Student: What surface of the target, an arsenate reductase from Actinomycetes, does this minibinder cover?

Target: MSDLAWVPRSCTLPTRERPLRAAEWDALFSERLRSLSRPRPLHLRLDLAGGPGVQERVRDLAERESGCCSFFTFTTAPGPGLVGLNVSVDQAHEAVLEALAVRAAAAGEQR

Starting binder: NPFGSKRTQKILKILRKLRRRMLRKYGMKLPSANQMKITIAIREFFAQRGIPIASLSDKEIDKHIDALLEFVLKALAQ

This is the structural model for those sequences.
Amino acid sequence: MSDLAWVPRSCTLPTRERPLRAAEWDALFSERLRSLSRPRPLHLRLDLAGGPGVQERVRDLAERESGCCSFFTFTTAPGPGLVGLNVSVDQAHEAVLEALAVRAAAAGEQR
Amino acid sequence: NPFGSKRTQKILKILRKLRRRMLRKYGMKLPSANQMKITIAIREFFAQRGIPIASLSDKEIDKHIDALLEFVLKALAQ
């Protein structure tokens, strides 16, 4: 139980908070993820079903994530009935971006 | 498939096979909280062997599954 989630050493999220953060992302993805693509090797695009408060929820989670894991850059984009979430990393964190993509896909498929 | 590339889907299949093998061999679950670390270990294992993940067949995955599980467990112990 002590090693519940892995993050790179450049992330400052305390070890005990990591499973809770992962669960927040998993809940968002399982509820809202409609598609996931990798337009470029360092760029992940997630399309989330929109709704009341969803854009704010996504922004809040992304801001908290980048605040402790500064190698992530998040931007949101509006779309018809969707909230687009763009995630970018530097080359040194490409493996972490792919791991996020796999986690999102796993959560989205379980819906 | 709306959830990513062929490579992403193959990694998911490998994850599912690893979870089943862990349960069958050791009677234990691979923790979902470690999924990202496990994904990175999967990438490293096949990269070390020069094997493109997207091209792996089910038979090829099965040939590697025990060695991969031990590699993953070693990575998790660190």
């Amino acid at each position: 139980m002590s090693d519940l989630a892995w993050v790179p050493r450049s992330c400052t999220l305390p070890t005990r908070e990591r499973p809770l953060r992962a669960a927040e992302w998993d809940a968002l993805f399982s509820e809202r993820l409609r598609s996931l693509s990798r337009p470029r090797p360092l760029h992940l695009r997630l399309d989330l079903a929109g709704g009341p408060g969803v854009q704010e929820r996504v922004r809040d989670l992304a801001e908290r994530e980048s605040g402790c894991c500064s190698f992530f850059t998040f931007t949101t984009a509006p779309g018809p009935g969707l909230v687009g979430l763009n995630v970018s990393v530097d080359q040194a964190h490409e493996a972490v971006l792919e791991a996020l993509a796999v986690r999102a896909a796993a959560a989205g498929e379980q819906r | 498939n709306p959830f990513g590339s062929k490579r992403t889907q193959k990694i998911l299949k490998i994850l599912r096979k690893l979870r089943r093998r862990m349960l069958r061999k050791y009677g234990m679950k691979l923790p979902s909280a470690n999924q990202m670390k496990i994904t990175i270990a999967i990438r490293e294992f096949f990269a070390q062997r020069g094997i493109p993940i997207a091209s792996l067949s089910d038979k090829e995955i099965d040939k590697h599954i025990d060695a991969l599980l031990e590699f993953v467990l070693k990575a998790l112990a660190q």

Tutor: Mainly the helix running from around Ala95 to Glu109, plus the strand from Arg34 to Leu36 and the loop residue Trp6. The binder meets them with its opening loop and first two helices. All structures and binding outcomes here are computed, not measured.

Student: If we mutate the binder's Arg7 to Lys, Ser32 to Leu, Lys37 to Arg and Leu76 to Ala, is it predicted to bind more strongly or more weakly?

Tutor: Far more weakly. Originally, Arg7 forms a salt bridge with the target's Glu98, Ser32 makes a backbone hydrogen bond to its Arg103, and Lys37 lies against its Trp6; Leu76 has no stable contact. The mutant cannot be placed reliably on the target, so no single mutation can be blamed.

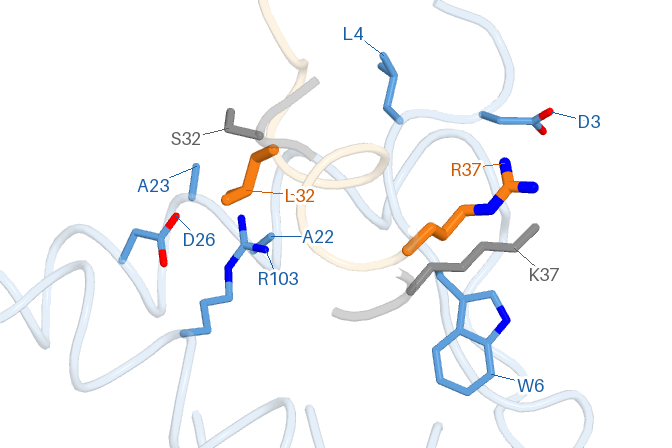
Lys37 to Arg and Ser32 to Leu, overlaid on the earlier pose near the target's Trp6 and Arg103, with old side chains gray, new ones orange and target residues blue. Here and below, any dashes link polar atoms that lie close in one sampled model; the description keeps to bonds found in a majority of the models.

Student: Would you expect Asn34 to Leu to destabilise the complex?

Tutor: No, predicted stability is about the same. This loop asparagine has no lasting target contact, and leucine only grazes the target's Leu4 and Trp6. We keep the starting design.

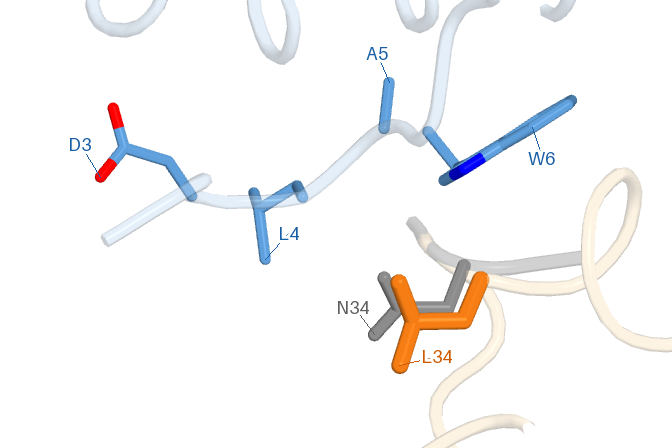
Asn34 to Leu, with the target's Leu4 and Trp6.

Student: Does Arg43 to Met lose or gain affinity?

Tutor: It gains predicted affinity and becomes the best design so far. Arginine, in the second helix, forms salt bridges with the target's Glu94 and Glu98. Methionine gives those up but still rests on Ala95 and Glu98, while the binder's Thr8 gains a hydrogen bond to Glu98 and contact with Ala101. Perhaps a neutral side chain lets the helices settle better.

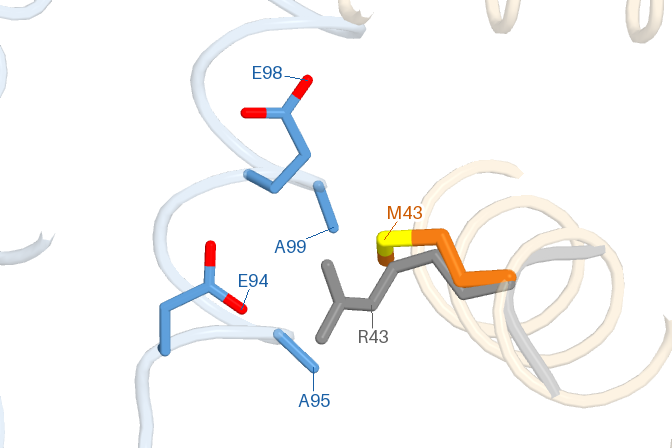
Arg43 to Met, with the target's Glu94, Ala95 and Glu98.

Student: Does binding get worse or better with Lys37 to Glu?

Tutor: Better, by the prediction, so this is carried forward too. Both second-helix side chains lie against the target's Trp6, and the binder's Phe3 gains a backbone hydrogen bond to the target's Glu109. The local contacts don't explain why reversing the charge helps.

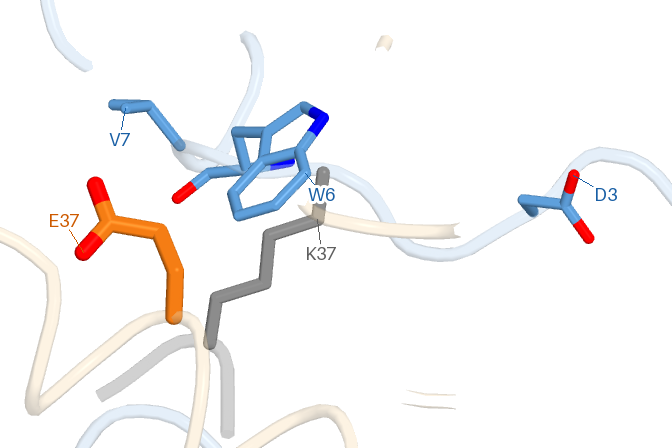
Lys37 to Glu, with the target's Asp3, Trp6 and Val7.

Student: Do Pro2 to Lys, Leu12 to Val, Lys29 to Pro and Ile65 to Leu together strengthen binding?

Tutor: Yes, stronger binding is predicted, and all four join the best design so far. Valine, in the first helix, keeps leucine's contacts with the target's Val102, Ala105 and Ala106. Position 2 still only brushes the target's Glu109, and positions 29 and 65 have no stable contact. The pose shifts, costing Phe3 its contacts with Glu109 and Arg7 a salt bridge to Glu94. The gain cannot be assigned to one mutation.

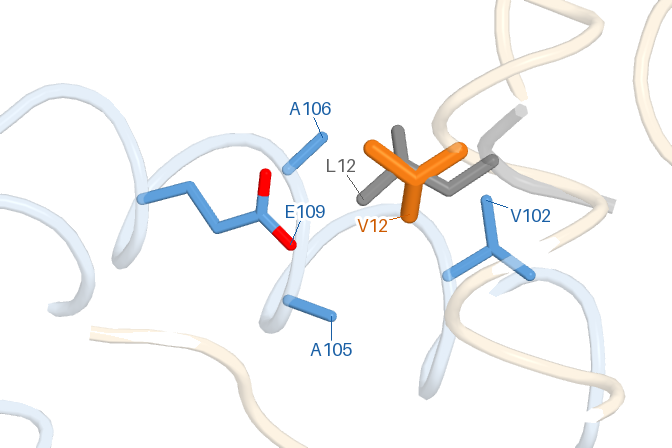
Leu12 to Val, with the target's Val102, Ala105 and Ala106.

Student: Does Arg16 to Lys improve recognition of the target?

Tutor: No, predicted recognition is essentially unaffected, and arginine stays. Either positive side chain reaches from the first helix to form a salt bridge with the target's Glu109.

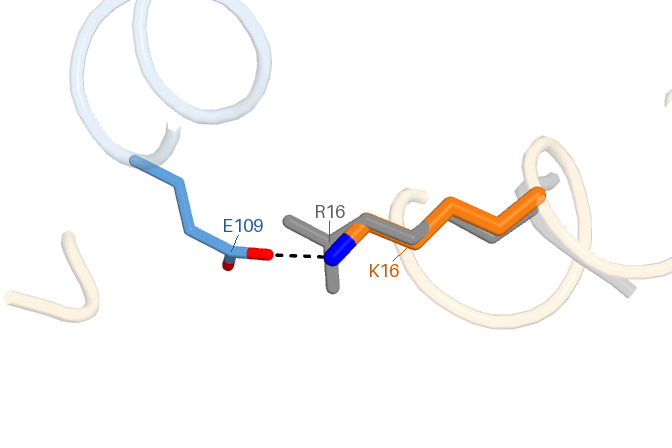
Arg16 to Lys, with the target's Glu109.

Student: Would Phe3 to His, Arg16 to Asn, Gln35 to Glu and Glu44 to Gln make a stronger or weaker binder?

Tutor: A much weaker one, as modelled. Phe3 nestles among the target's Leu33, Arg34, Ser35, Leu36, Ala105 and Gly108; the more polar histidine keeps all but Ser35. Asn16 loses the Glu109 salt bridge. Glu35 adds one with the target's Arg103, but approaches its like-charged Asp26. Gln44 makes only faint new contacts. Several of these changes could contribute.

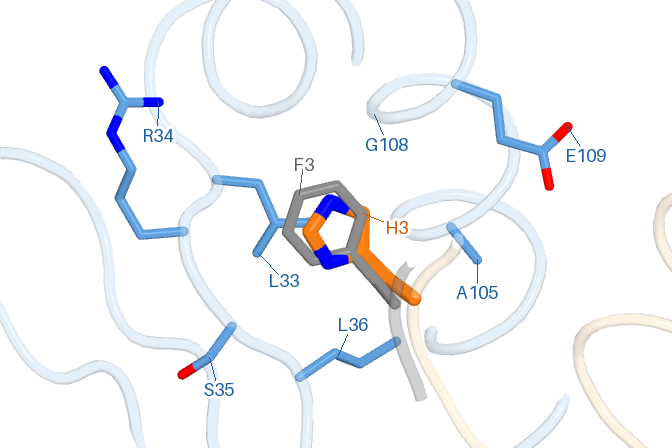
Phe3 to His, with the target's Leu33 to Leu36, Ala105 and Gly108.

Student: Should Ile11 to Leu destabilise the complex?

Tutor: No, computed stability hardly changes, so isoleucine stays. Both sit against the target's Val102 from the first helix, and leucine also reaches Glu98. The two similarly sized hydrophobic side chains seem interchangeable here.

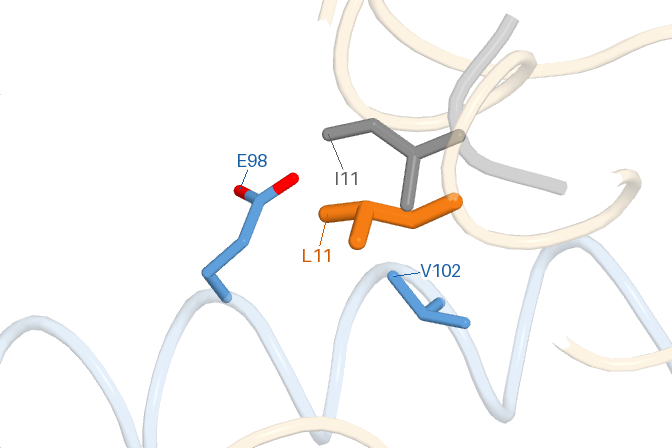
Ile11 to Leu, with the target's Glu98 and Val102.

Student: Is affinity lost or gained with Thr8 to His?

Tutor: Predicted affinity falls sharply. Threonine hydrogen-bonds to the target's Glu98 and touches Ala101 and Val102. Histidine keeps these contacts and adds packing against Glu98, but the pose shifts. Its ring may be too bulky for this spot between the helices.

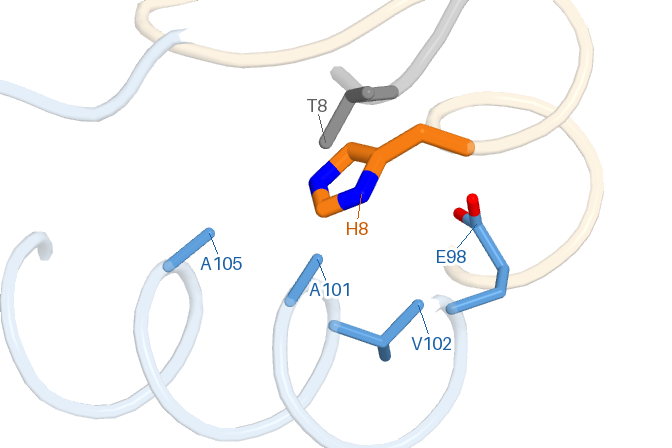
Thr8 to His, with the target's Glu98, Ala101 and Val102.

Student: Is binding worse or better with Ile40 to Leu?

Tutor: Neither, the prediction suggests, so Ile40 remains. From the second helix it covers the target's Trp6, Ala95, Val96 and Ala99. Leucine loses Trp6 but keeps the rest of this hydrophobic patch, which is apparently enough.

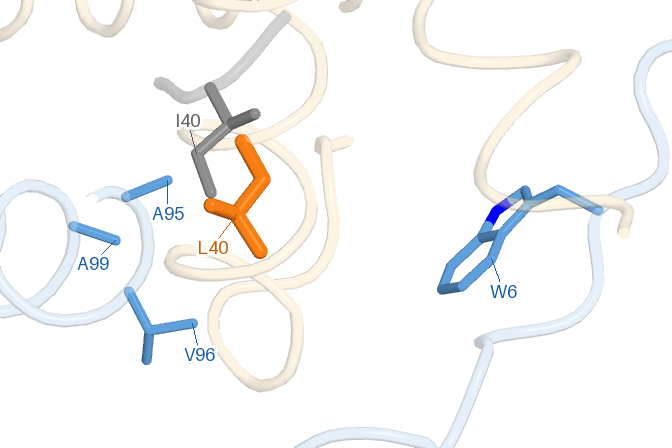
Ile40 to Leu, with the target's Trp6, Ala95, Val96 and Ala99.

Student: Does Ile40 to Gly bind more strongly than the best design so far?

Tutor: No, predicted binding weakens greatly. Glycine offers a backbone hydrogen bond to the target's Trp6 but no side chain to cover the patch. The binder's Met36 also loses the target's Leu100 and Arg103, while Arg7 gains a salt bridge with Glu94 but nears the like-charged Arg38. Lost hydrophobic packing is the likely cause, and glycine may also loosen the helix.

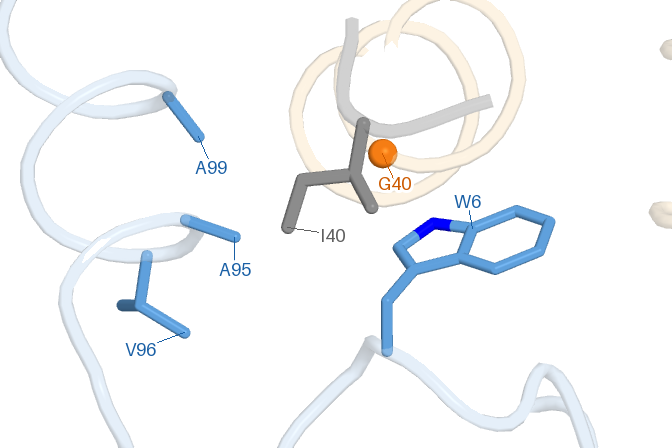
Ile40 to Gly, with the target's Trp6, Ala95, Val96 and Ala99.

Student: Do Arg7 to Ile, Met36 to Asn, Glu37 to Arg and Ile40 to Val improve recognition?

Tutor: No, modelled recognition is far worse. Ile7 cannot form the salt bridge with the target's Glu98. Asn36 keeps Ala99 and hydrogen-bonds to Arg103, but loses Leu100. Arg37 reaches Trp6, which Glu37 no longer steadily touches, and Val40 retains only Trp6. The pose shifts too. Thinner packing and the missing charge pair plausibly both matter.

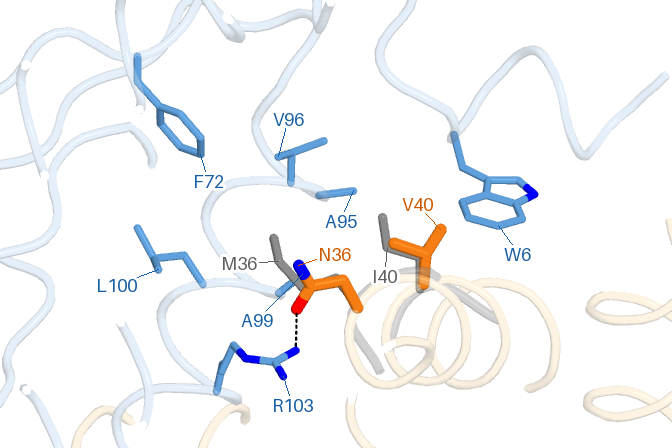
Met36 to Asn and Ile40 to Val, with the target's Trp6, Ala99, Leu100 and Arg103.

Student: With Met43 to Arg, would you call the binder stronger or weaker?

Tutor: Weaker, as predicted. The salt bridges with the target's Glu94 and Glu98 return, but the binder's Thr8 loses its Glu98 hydrogen bond and Ala101 contact, and Ile40 loses Val96. This mirrors the earlier swap, suggesting that a salt bridge can cost more in neighbouring contacts than it supplies.

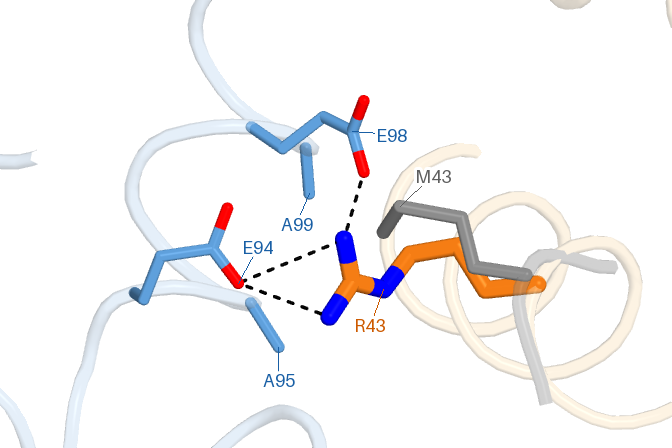
Met43 to Arg, with the target's Glu94, Ala95 and Glu98.

Student: Would you expect Ile11 to His to destabilise the complex?

Tutor: Yes, the complex is predicted to be less stable. Histidine still touches the target's Val102, but a polar ring probably suits that nonpolar surface less well than isoleucine or leucine.

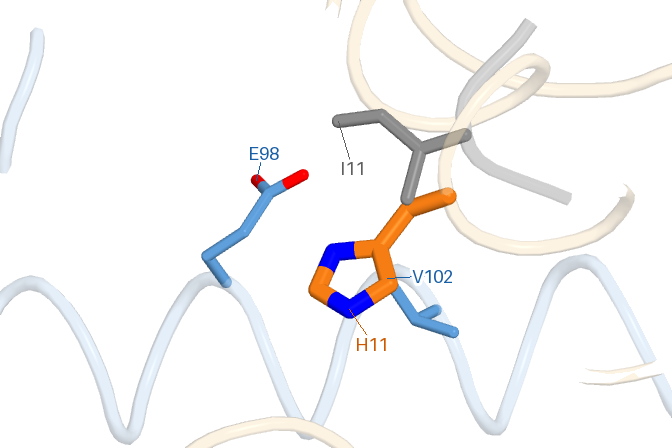
Ile11 to His, with the target's Glu98 and Val102.

Student: Do Lys2 to Ile, Phe3 to Met, Arg7 to Asp and Ile11 to Val lose or gain affinity?

Tutor: They lose a great deal of predicted affinity. Ile2 picks up the target's Leu33 and Gly108, but Met3 merely brushes Leu36, abandoning phenylalanine's broad footprint. Asp7 cannot pair with the target's Glu98, while Val11 still meets Val102. Positions 3 and 7 are the likely culprits, though neither is isolated.

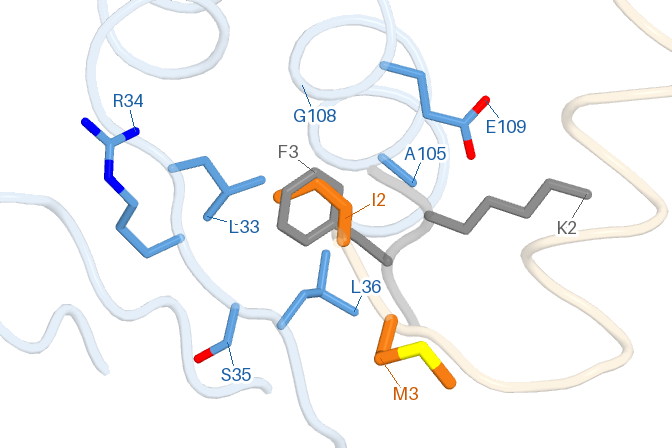
Phe3 to Met and Lys2 to Ile, with the target's Leu33, Leu36 and Gly108.

Student: Is binding worse or better with Asn1 to Ile, Ile11 to Thr, Gln35 to Arg and Ile40 to Ala?

Tutor: Much worse, in the prediction. The pose shifts: Ile1 settles on the target's Leu33 and Gly108, while the binder's Phe3 loses Leu33, Arg34 and Ser35. Thr11 keeps Val102, and Arg35 trades Arg103 for hydrogen bonds to the target's backbone at Ala106 and Ala107. Ala40 leaves its hydrophobic patch, which fits the glycine result without proving it responsible.

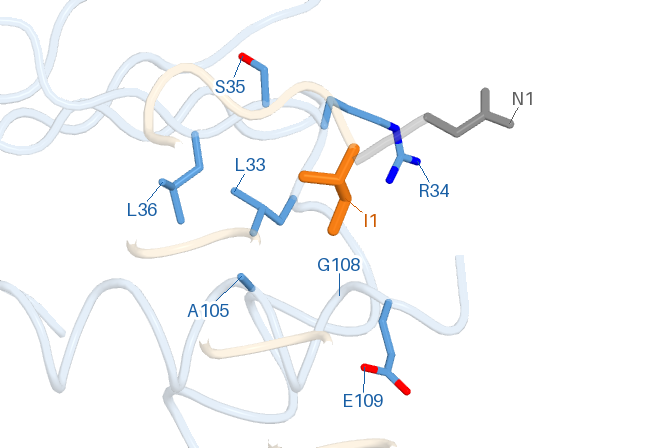
Asn1 to Ile, with the old binder overlaid on the new pose, near the target's Leu33 and Gly108.

Student: Does Asn1 to Leu strengthen binding?

Tutor: No, predicted binding is about level, so asparagine stays. Either residue at this loop tip only skims the target around Glu109 and Arg111.

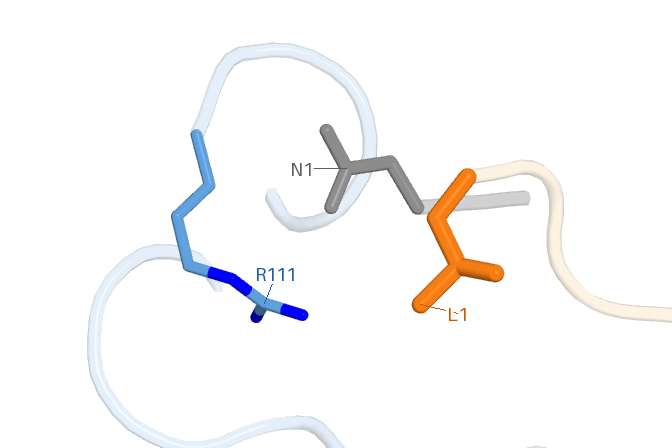
Asn1 to Leu, with the target's Arg111.

Student: Which design comes out best overall?

Tutor: The one carrying Pro2 to Lys, Leu12 to Val, Lys29 to Pro, Lys37 to Glu, Arg43 to Met and Ile65 to Leu. It has a confidently modelled interface and is predicted to bind far better than the start.

Its sequence: NKFGSKRTQKIVKILRKLRRRMLRKYGMPLPSANQMEITIAIMEFFAQRGIPIASLSDKEIDKHLDALLEFVLKALAQ

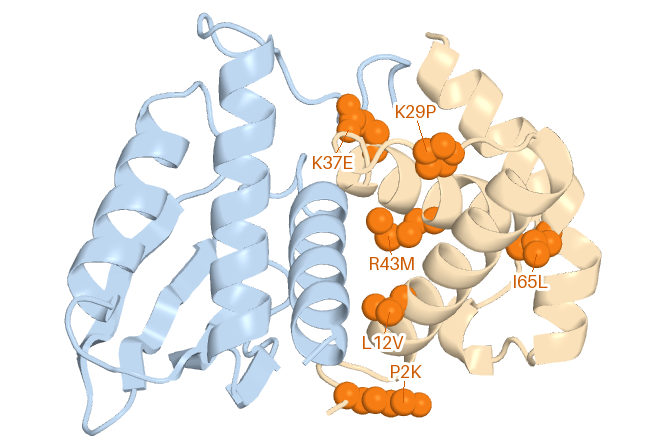
The final complex, with the target pale blue, the binder pale orange and side chains that differ from the start as orange spheres.

Student: So what does this target want from a binder?

Tutor: The predictions favor hydrophobic cover along its helix: isoleucine or leucine at binder position 11 against Val102 and at 40 against Ala95, Val96 and Ala99, with methionine rather than arginine at 43. Val12, Met36 and Thr39 complete that face. They also favor a compact threonine at 8 and glutamate over lysine at 37.

Phe3 between the target's strand and helix, Arg7 opposite Glu98, and a positive charge at 16 opposite Glu109 look worth keeping, though they are only removed alongside other mutations. The predictions argue against histidine at 8 or 11, glycine at 40, and adding salt bridges at the expense of neighbouring contacts.